# Minibinder mutations against NusG

The target was the transcription termination/antitermination protein NusG from Bradymonadales.

Target sequence: MANEEEKRKEWFIVQTFSNYENKAKLALELRIEASERADDFEEIYIPTETVVEMKNGKRRERTEKFYKGYIFVKMFLDDETWHIVKDTPKVVGFVGGTQRRPMPVSEKEVKGIEEKIEEGTLRSETAYSFSQGDKVRITEGNFADFTGTIEEVNEEKEKLKVFVEIFGRPTSVEFDFDQVEETDE

Starting binder sequence: SPSSFPDNPEIVELLEELIENMDEYSKEELEERMEEILKAAYDLGSEAYERAARFLAKILRAAR

This is the structural model for those sequences.
Amino acid sequence: MANEEEKRKEWFIVQTFSNYENKAKLALELRIEASERADDFEEIYIPTETVVEMKNGKRRERTEKFYKGYIFVKMFLDDETWHIVKDTPKVVGFVGGTQRRPMPVSEKEVKGIEEKIEEGTLRSETAYSFSQGDKVRITEGNFADFTGTIEEVNEEKEKLKVFVEIFGRPTSVEFDFDQVEETDE
Amino acid sequence: SPSSFPDNPEIVELLEELIENMDEYSKEELEERMEEILKAAYDLGSEAYERAARFLAKILRAAR
């Protein structure tokens, strides 16, 4: 009885055409189900992150691929399973090592990717989306609770120039991104 | 069974074509392709039909 032997499944990086990661995953899943080797595949992972933006006081969410043109496949690799993956539409091939003996990725490395994506998602939830003409309210400093209109956005320095009404006069004042918030007023 | 959805090349080919072109189909074309697949799977039996329906649901979720 061979029920005590475990097939060693390892993670592999598979290159796809850019923007075809989801179609490649679906096509691979179909080929796996149509084969007699479904038990040799465990997971197909497309690293994606949720990017949260705040624009005009509205929260927007969108999904982006963390590594465009790559998917991760946990599988037992032999000649037949290699062909199942390689012959999948929109798949270029395995990454690392040689084409027939690709280098596996450790479980630790894959988990590290998942953790970085979770950290990036948290950072993206505080990401600012400011545009010229947006109305903002100052939250800190001597001008707290004043309102203004964004004149200029410097994303590289994370600075805003804001026209703020100070004593009835519009005045251009520079703020950090975390010193303002979007407002309807 | 040997005639179930995983062993039927016609259903696999129809699903592959659907995946390839899923972003280009109109609503009517998508429905027609799905009905064609489900009809072919129905003729194979209830297990094949359920597997095809589950895979079509997966495709629909991915098309969003």
């Amino acid at each position: 009885m061979a029920n005590e032997e475990e097939k060693r499944k390892e993670w592999f990086i598979v290159q796809t055409f850019s923007n075809y990661e989801n179609k490649a995953k679906l096509a691979l899943e179909l080929r796996i189900e149509a084969s007699e080797r479904a038990d040799d595949f465990e997971e197909i992972y497309i690293p994606t992150e949720t990017v949260v933006e705040m624009k005009n006081g509205k929260r927007r969410e969108r999904t982006e691929k963390f590594y465009k043109g790559y998917i991760f496949v946990k599988m037992f690799l032999d000649d037949e399973t290699w062909h199942i993956v390689k012959d999948t539409p929109k798949v270029v091939g395995f990454v690392g090592g040689t084409q027939r003996r690709p280098m596996p990725v450790s479980e630790k490395e894959v988990k590290g990717i998942e953790e970085k994506i979770e950290e990036g998602t948290l950072r993206s939830e505080t990401a600012y989306s400011f545009s010229q003409g947006d109305k903002v309210r100052i939250t800190e400093g001597n001008f707290a609770d004043f309102t203004g209109t964004i004149e200029e956005v410097n994303e590289e320095k994370e600075k805003l120039k804001v026209f703020v009404e100070i004593f009835g006069r519009p005045t251009s004042v520079e703020f950090d991104f975390d010193q303002v918030e979007e407002t309807d007023e | 069974s040997p005639s179930s959805f995983p062993d039927n090349p016609e259903i696999v080919e129809l699903l592959e074509e659907l995946i390839e072109n899923m972003d280009e189909y109109s609503k009517e074309e998508l429905e027609e392709r799905m009905e064609e697949i489900l009809k072919a799977a129905y003729d194979l039996g209830s297990e094949a039909y359920e597997r095809a329906a589950r895979f079509l649901a997966k495709i629909l979720r991915a098309a969003r």

All structures and effects described here were computed rather than measured, by comparing predicted interfaces.

## Isoleucine 19 to phenylalanine

Changing binder isoleucine 19 to phenylalanine was predicted to impair binding severely. In the starting design, Ile19 lay in helix 1 against target Lys23, Leu26 and Leu30. The mutant could not be placed reliably on the target. The aromatic ring may have been too bulky for the site, and the starting sequence remained the working design.

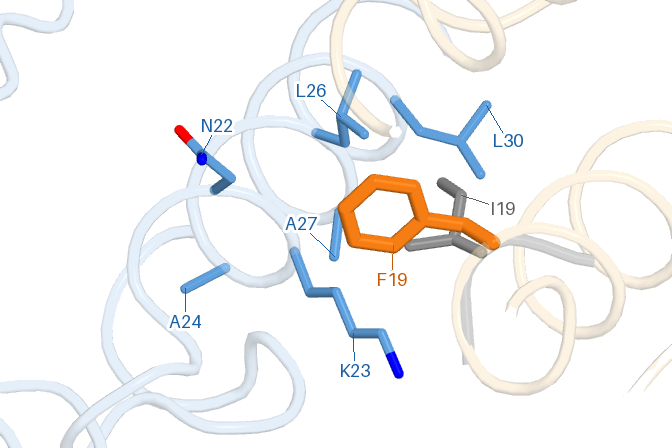
Isoleucine 19 (gray) to phenylalanine (orange), overlaid on the earlier pose, with target residues including Lys23, Leu26 and Leu30 in blue. The close-ups each come from a single predicted structure, whose polar contacts are dashed; the description keeps to bonds found in a majority of the models.

## Glutamate 16 to alanine

Mutating glutamate 16 to alanine was predicted to be harmless. In binder helix 1, Glu16 had rested against target Leu30, which the shorter alanine only grazed. That contact apparently contributed little, and with nothing gained, the mutation was not kept.

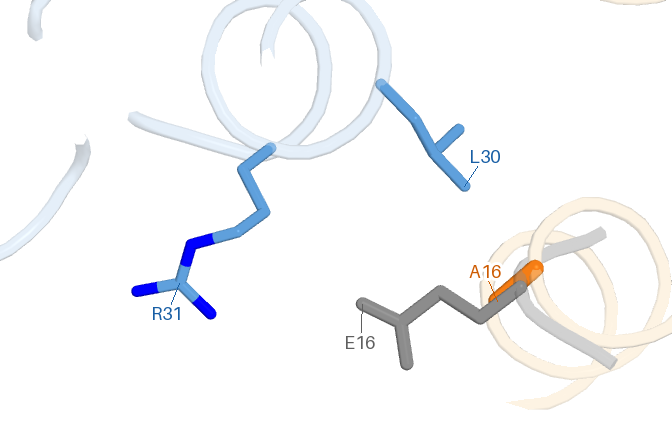
Glutamate 16 to alanine, with target Leu30 and Arg31.

## Phenylalanine 5 to leucine

The phenylalanine 5 to leucine mutant ranked about level with the working design. Phe5, in the binder's N-terminal loop, had packed against target Leu30, whereas leucine made only faint contact with target Glu33 and Ala34. The ring seemed dispensable, but Phe5 stayed.

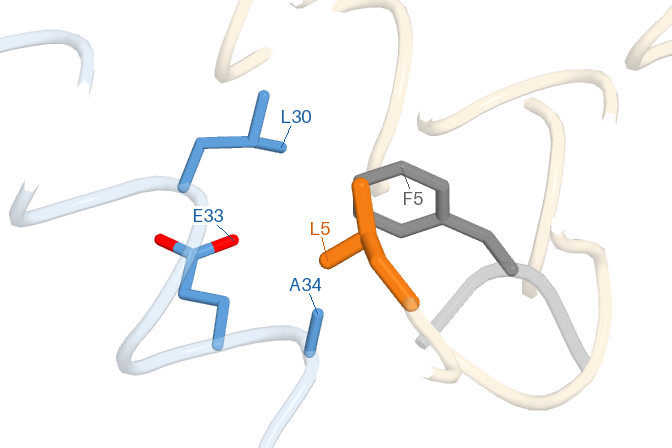
Phenylalanine 5 to leucine, with target Leu30, Glu33 and Ala34.

## Isoleucine 19 to tyrosine

Replacing isoleucine 19 with tyrosine was computed to be highly unfavorable. The helix 1 packing against target Lys23, Leu26 and Leu30 gave way to a complex with no dependable arrangement. Tyrosine shares the bulk of phenylalanine, which again suggested that an aromatic ring did not fit. The mutant was discarded.

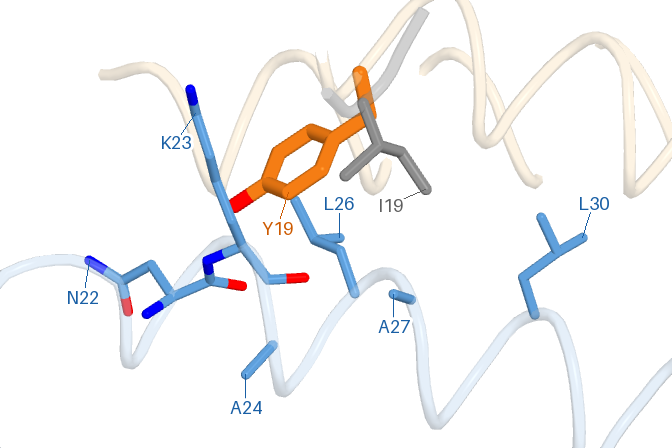
Isoleucine 19 to tyrosine, overlaid on the earlier pose, with target Lys23, Leu26, Ala27 and Leu30.

## Leucine 15 to aspartate

The mutation of leucine 15 to aspartate was predicted to weaken binding greatly and was rejected. Binder Leu15 had made a hydrophobic contact from helix 1 to target Leu30, but with aspartate the binder's position became uncertain. Burying a carboxylate against a nonpolar side chain is costly, and aspartate may also have destabilized the helix.

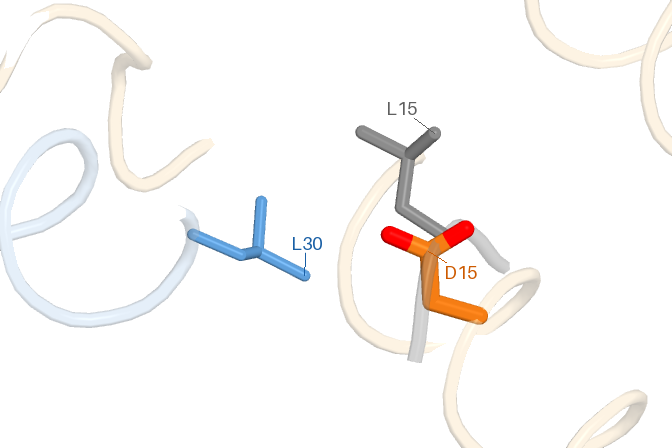
Leucine 15 to aspartate, overlaid on the earlier pose, with target Leu30.

## Methionine 22 to isoleucine

Exchanging methionine 22 for isoleucine was computed to be neutral. Met22, in binder helix 1, had lain against target Lys23 and Leu26, while isoleucine merely brushed Lys23. Elsewhere, binder Glu16 gained a salt bridge to target Arg31, which may have offset the lost packing. The working design was unchanged.

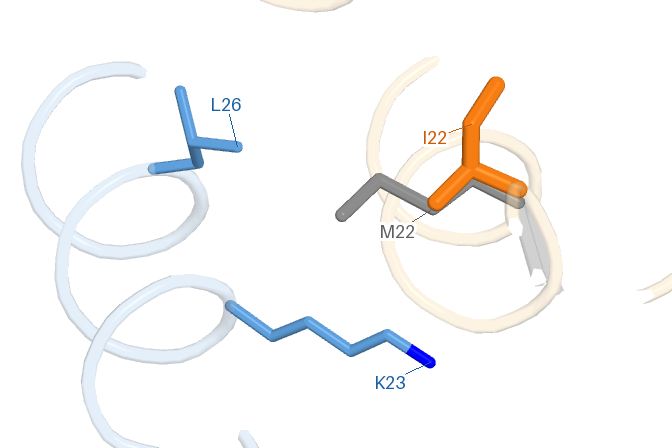
Methionine 22 to isoleucine, with target Lys23 and Leu26.

## Arginine 51 to glutamine

Changing arginine 51 to glutamine had little predicted effect on binding. Arg51, in binder helix 3, had only just reached target Glu33, and glutamine made no persistent contact. Binder Lys58 formed a new salt bridge with Glu33, possibly compensating for the missing charge. Arg51 was retained.

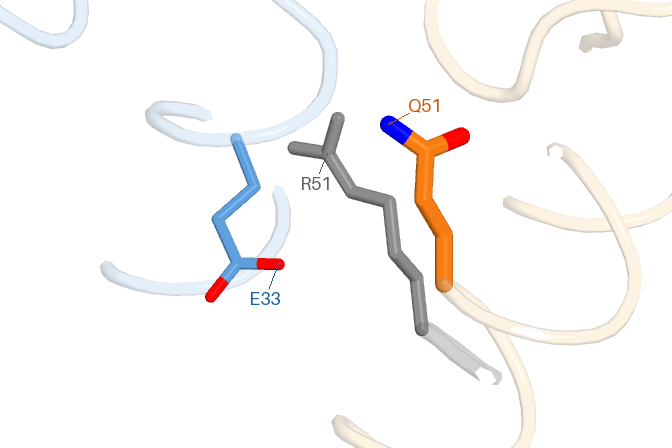
Arginine 51 to glutamine, with target Glu33.

## Proline 6 to arginine

Mutating proline 6 to arginine was predicted to improve binding substantially. In the binder's N-terminal loop, Pro6 had contacted target Ala34 alone. Arginine kept that contact and extended to Glu36, in a target loop. Its length and positive charge probably suited this acidic edge of the site, and the mutant became the working design.

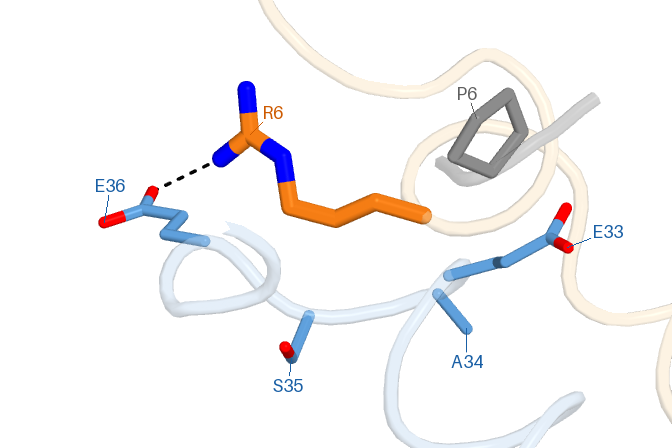
Proline 6 to arginine, with target Glu33, Ala34 and Glu36.

## Leucine 15 to histidine

The leucine 15 to histidine mutant ranked worse than the working design and was dropped. Histidine still packed from helix 1 against target Leu30, so a lost contact did not account for the decline. Its flat, polar ring was presumably a poorer partner for that aliphatic side chain.

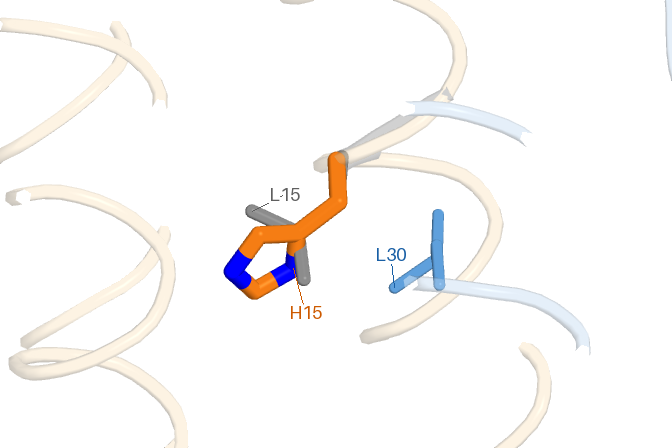
Leucine 15 to histidine, with target Leu30.

## Arginine 6 to valine

Replacing arginine 6 with valine was predicted to be harmful. The short, uncharged side chain held the binder loop's contact with target Ala34 but no longer reached Glu36. This supported the inference that arginine's advantage lay at Glu36, and Arg6 was kept.

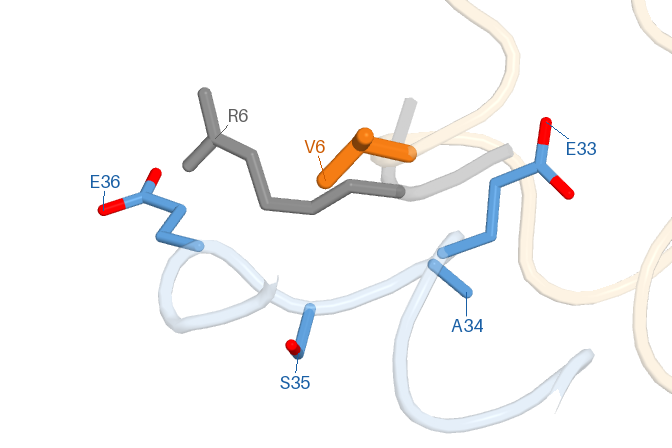
Arginine 6 to valine, with target Ala34 and Glu36.

## Serine 3 to histidine

The mutation of serine 3 to histidine left predicted binding essentially unchanged. Neither residue made lasting contact with the target from this position near the binder's N terminus, consistent with its lying outside the interface. The mutation was not adopted.

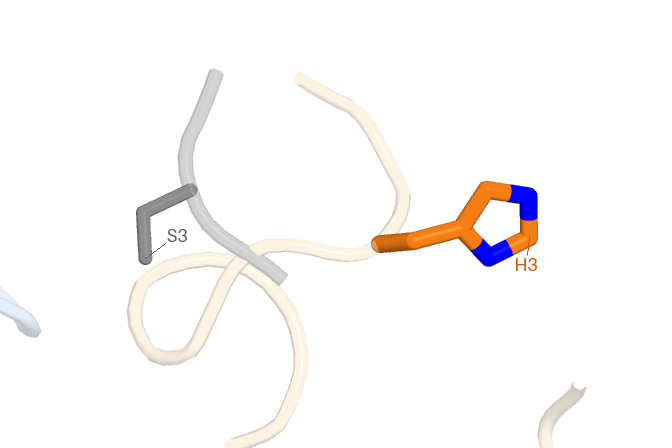
Serine 3 to histidine, with the earlier binder overlaid on the new pose and no target residue near enough to show.

## Arginine 6 to leucine

Changing arginine 6 to leucine was computed to be unfavorable. Leucine packed against target Glu33 and Ala34 instead of Ala34 and Glu36, and its loop neighbor, binder Phe5, lost contact with Glu33. A larger hydrophobic residue than valine thus also seemed unable to replace arginine's reach and charge. Arg6 remained.

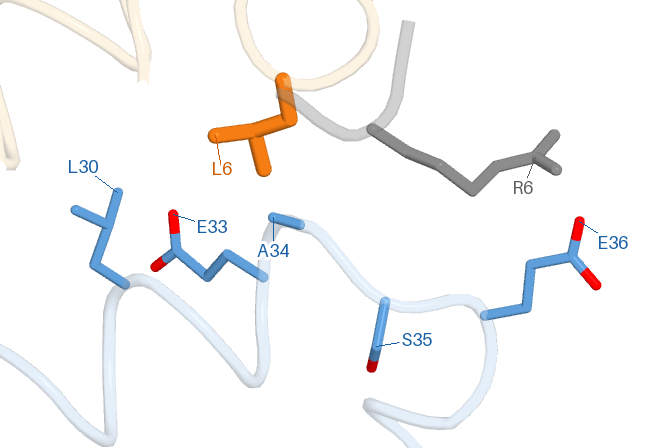
Arginine 6 to leucine, with target Glu33, Ala34 and Glu36.

## Isoleucine 19 to glutamine

The isoleucine 19 to glutamine mutant ranked far worse and was set aside. In the working design, Ile19 of helix 1 fitted against target Lys23, Leu26 and Ala27, but glutamine yielded no trustworthy complex. Since glutamine is slimmer than the aromatic residues, bulk alone could not explain this position's sensitivity. Nonpolar character probably mattered too.

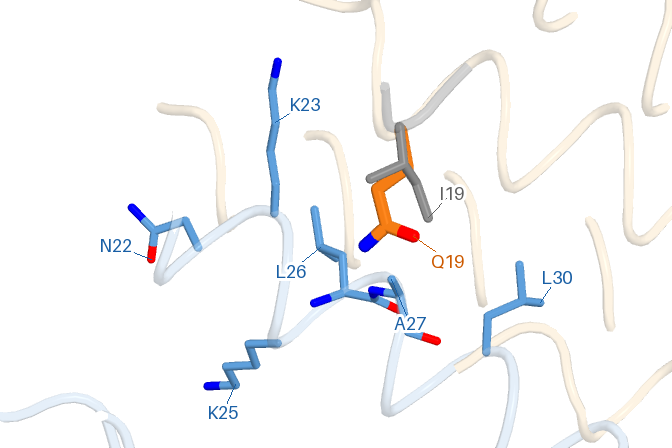
Isoleucine 19 to glutamine, overlaid on the earlier pose, with target Lys23, Leu26 and Ala27.

## Alanine 52 to valine

Mutating alanine 52 to valine was predicted to strengthen binding. Neither residue, in binder helix 3, had sustained contact with the target, although binder Asp23 gained packing against target Lys23. Valine may have adjusted how the binder's helices sat together, but the contacts gave no direct explanation. The mutation joined Arg6 in the working design.

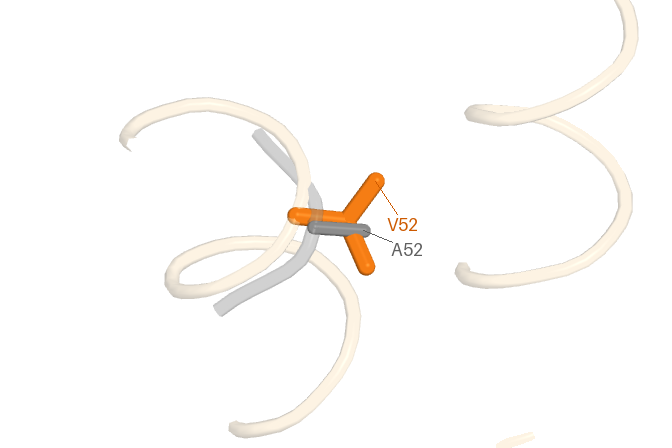
Alanine 52 to valine, with no target residue near enough to show.

## Leucine 15 to phenylalanine

Exchanging leucine 15 for phenylalanine was predicted to impair binding. The ring still met target Leu30, and binder Ile19 gained contact there as well. However, two other helix 1 residues lost packing, Glu16 against target Leu30 and Asp23 against target Lys23. Taken with the aspartate and histidine results, this suggested that leucine's shape mattered alongside its hydrophobicity. Leu15 was retained.

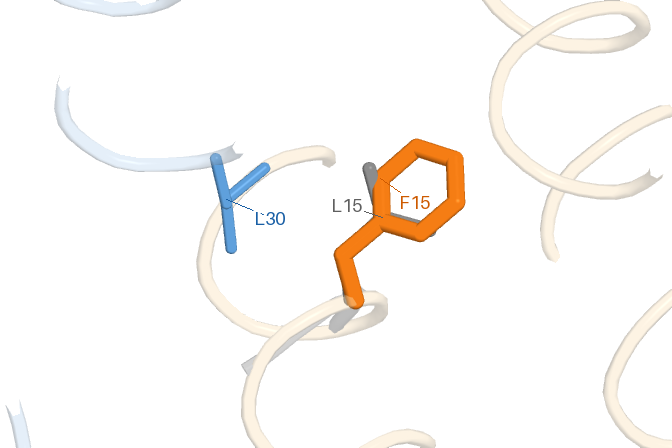
Leucine 15 to phenylalanine, with target Leu30.

## Isoleucine 19 to aspartate

The mutation of isoleucine 19 to aspartate was computed to be strongly unfavorable and was rejected. Ile19 had nestled against target Lys23 and Leu26, whereas the mutant adopted no well-defined position. Even with a lysine nearby, a short acidic side chain was apparently no substitute for compact, nonpolar packing from helix 1.

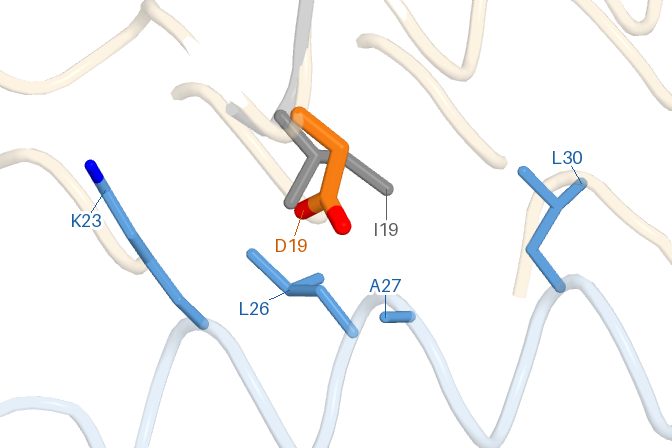
Isoleucine 19 to aspartate, overlaid on the earlier pose, with target Lys23, Leu26, Ala27 and Leu30.

## Methionine 22 to tyrosine

Changing methionine 22 to tyrosine was predicted to be helpful, and the mutation was carried forward. Like methionine, tyrosine packed from helix 1 against target Lys23 and Leu26, perhaps covering them more broadly than either methionine or isoleucine. Binder Ile19 gained contact with target Leu30, while binder Glu16 and Asp23 lost packing against target Leu30 and Lys23, respectively. The same shifts had accompanied the poorer leucine 15 to phenylalanine mutant, so they did not by themselves explain the gain.

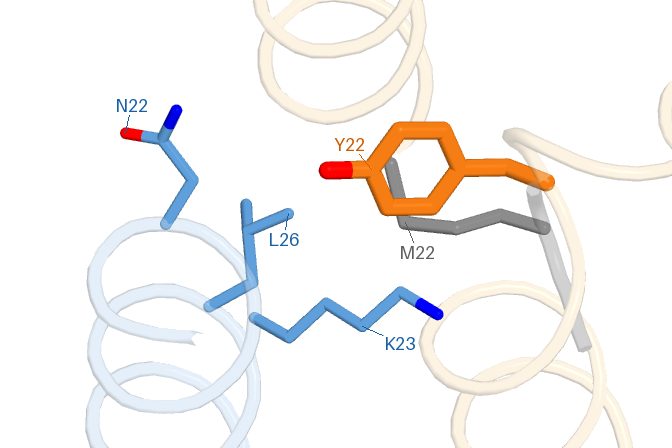
Methionine 22 to tyrosine, with target Asn22, Lys23 and Leu26.

## Final design and target preferences

The best design combined proline 6 to arginine, alanine 52 to valine and methionine 22 to tyrosine. It ranked far better than the starting design, and its interface was predicted with confidence.

Final binder sequence: SPSSFRDNPEIVELLEELIENYDEYSKEELEERMEEILKAAYDLGSEAYERVARFLAKILRAAR

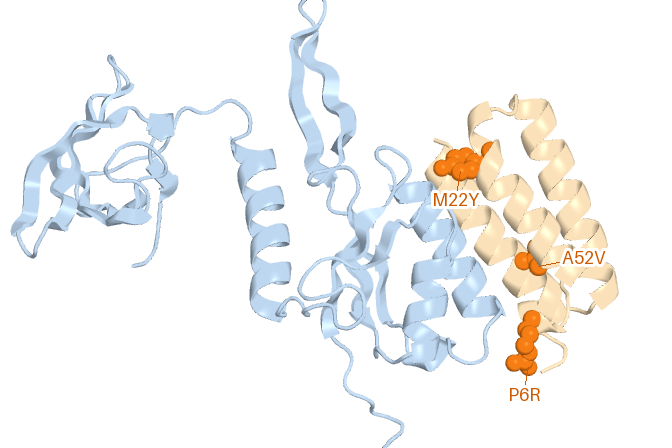
The final complex, with the target in pale blue, the binder in pale orange and the mutated side chains as orange spheres.

The predictions favored a hydrophobic core over the target helix bearing Leu26 and Leu30. Binder Ile19 and Leu15 were the most sensitive positions tested, and both appeared to need branched aliphatic side chains. Binder Phe5, Val12, Phe55 and Ile59 completed this surface, although only Phe5 was varied. An aromatic ring was favored at binder position 22, against target Lys23 and Leu26, and valine at position 52, away from the target.

Complementary charges surrounded the core. Binder position 6 favored a long, basic side chain, and in the final model Arg6 formed a salt bridge with target Glu36. Binder Arg51 and Lys58 paired with target Glu33 and Glu29, while binder Glu20 and Asp23 paired with target Lys90 and Lys23. Binder positions 3, 5, 16 and 51 each tolerated the substitution tried. The predictions argued against aromatic, polar or acidic residues at binder positions 15 and 19, and against proline, valine or leucine in place of Arg6.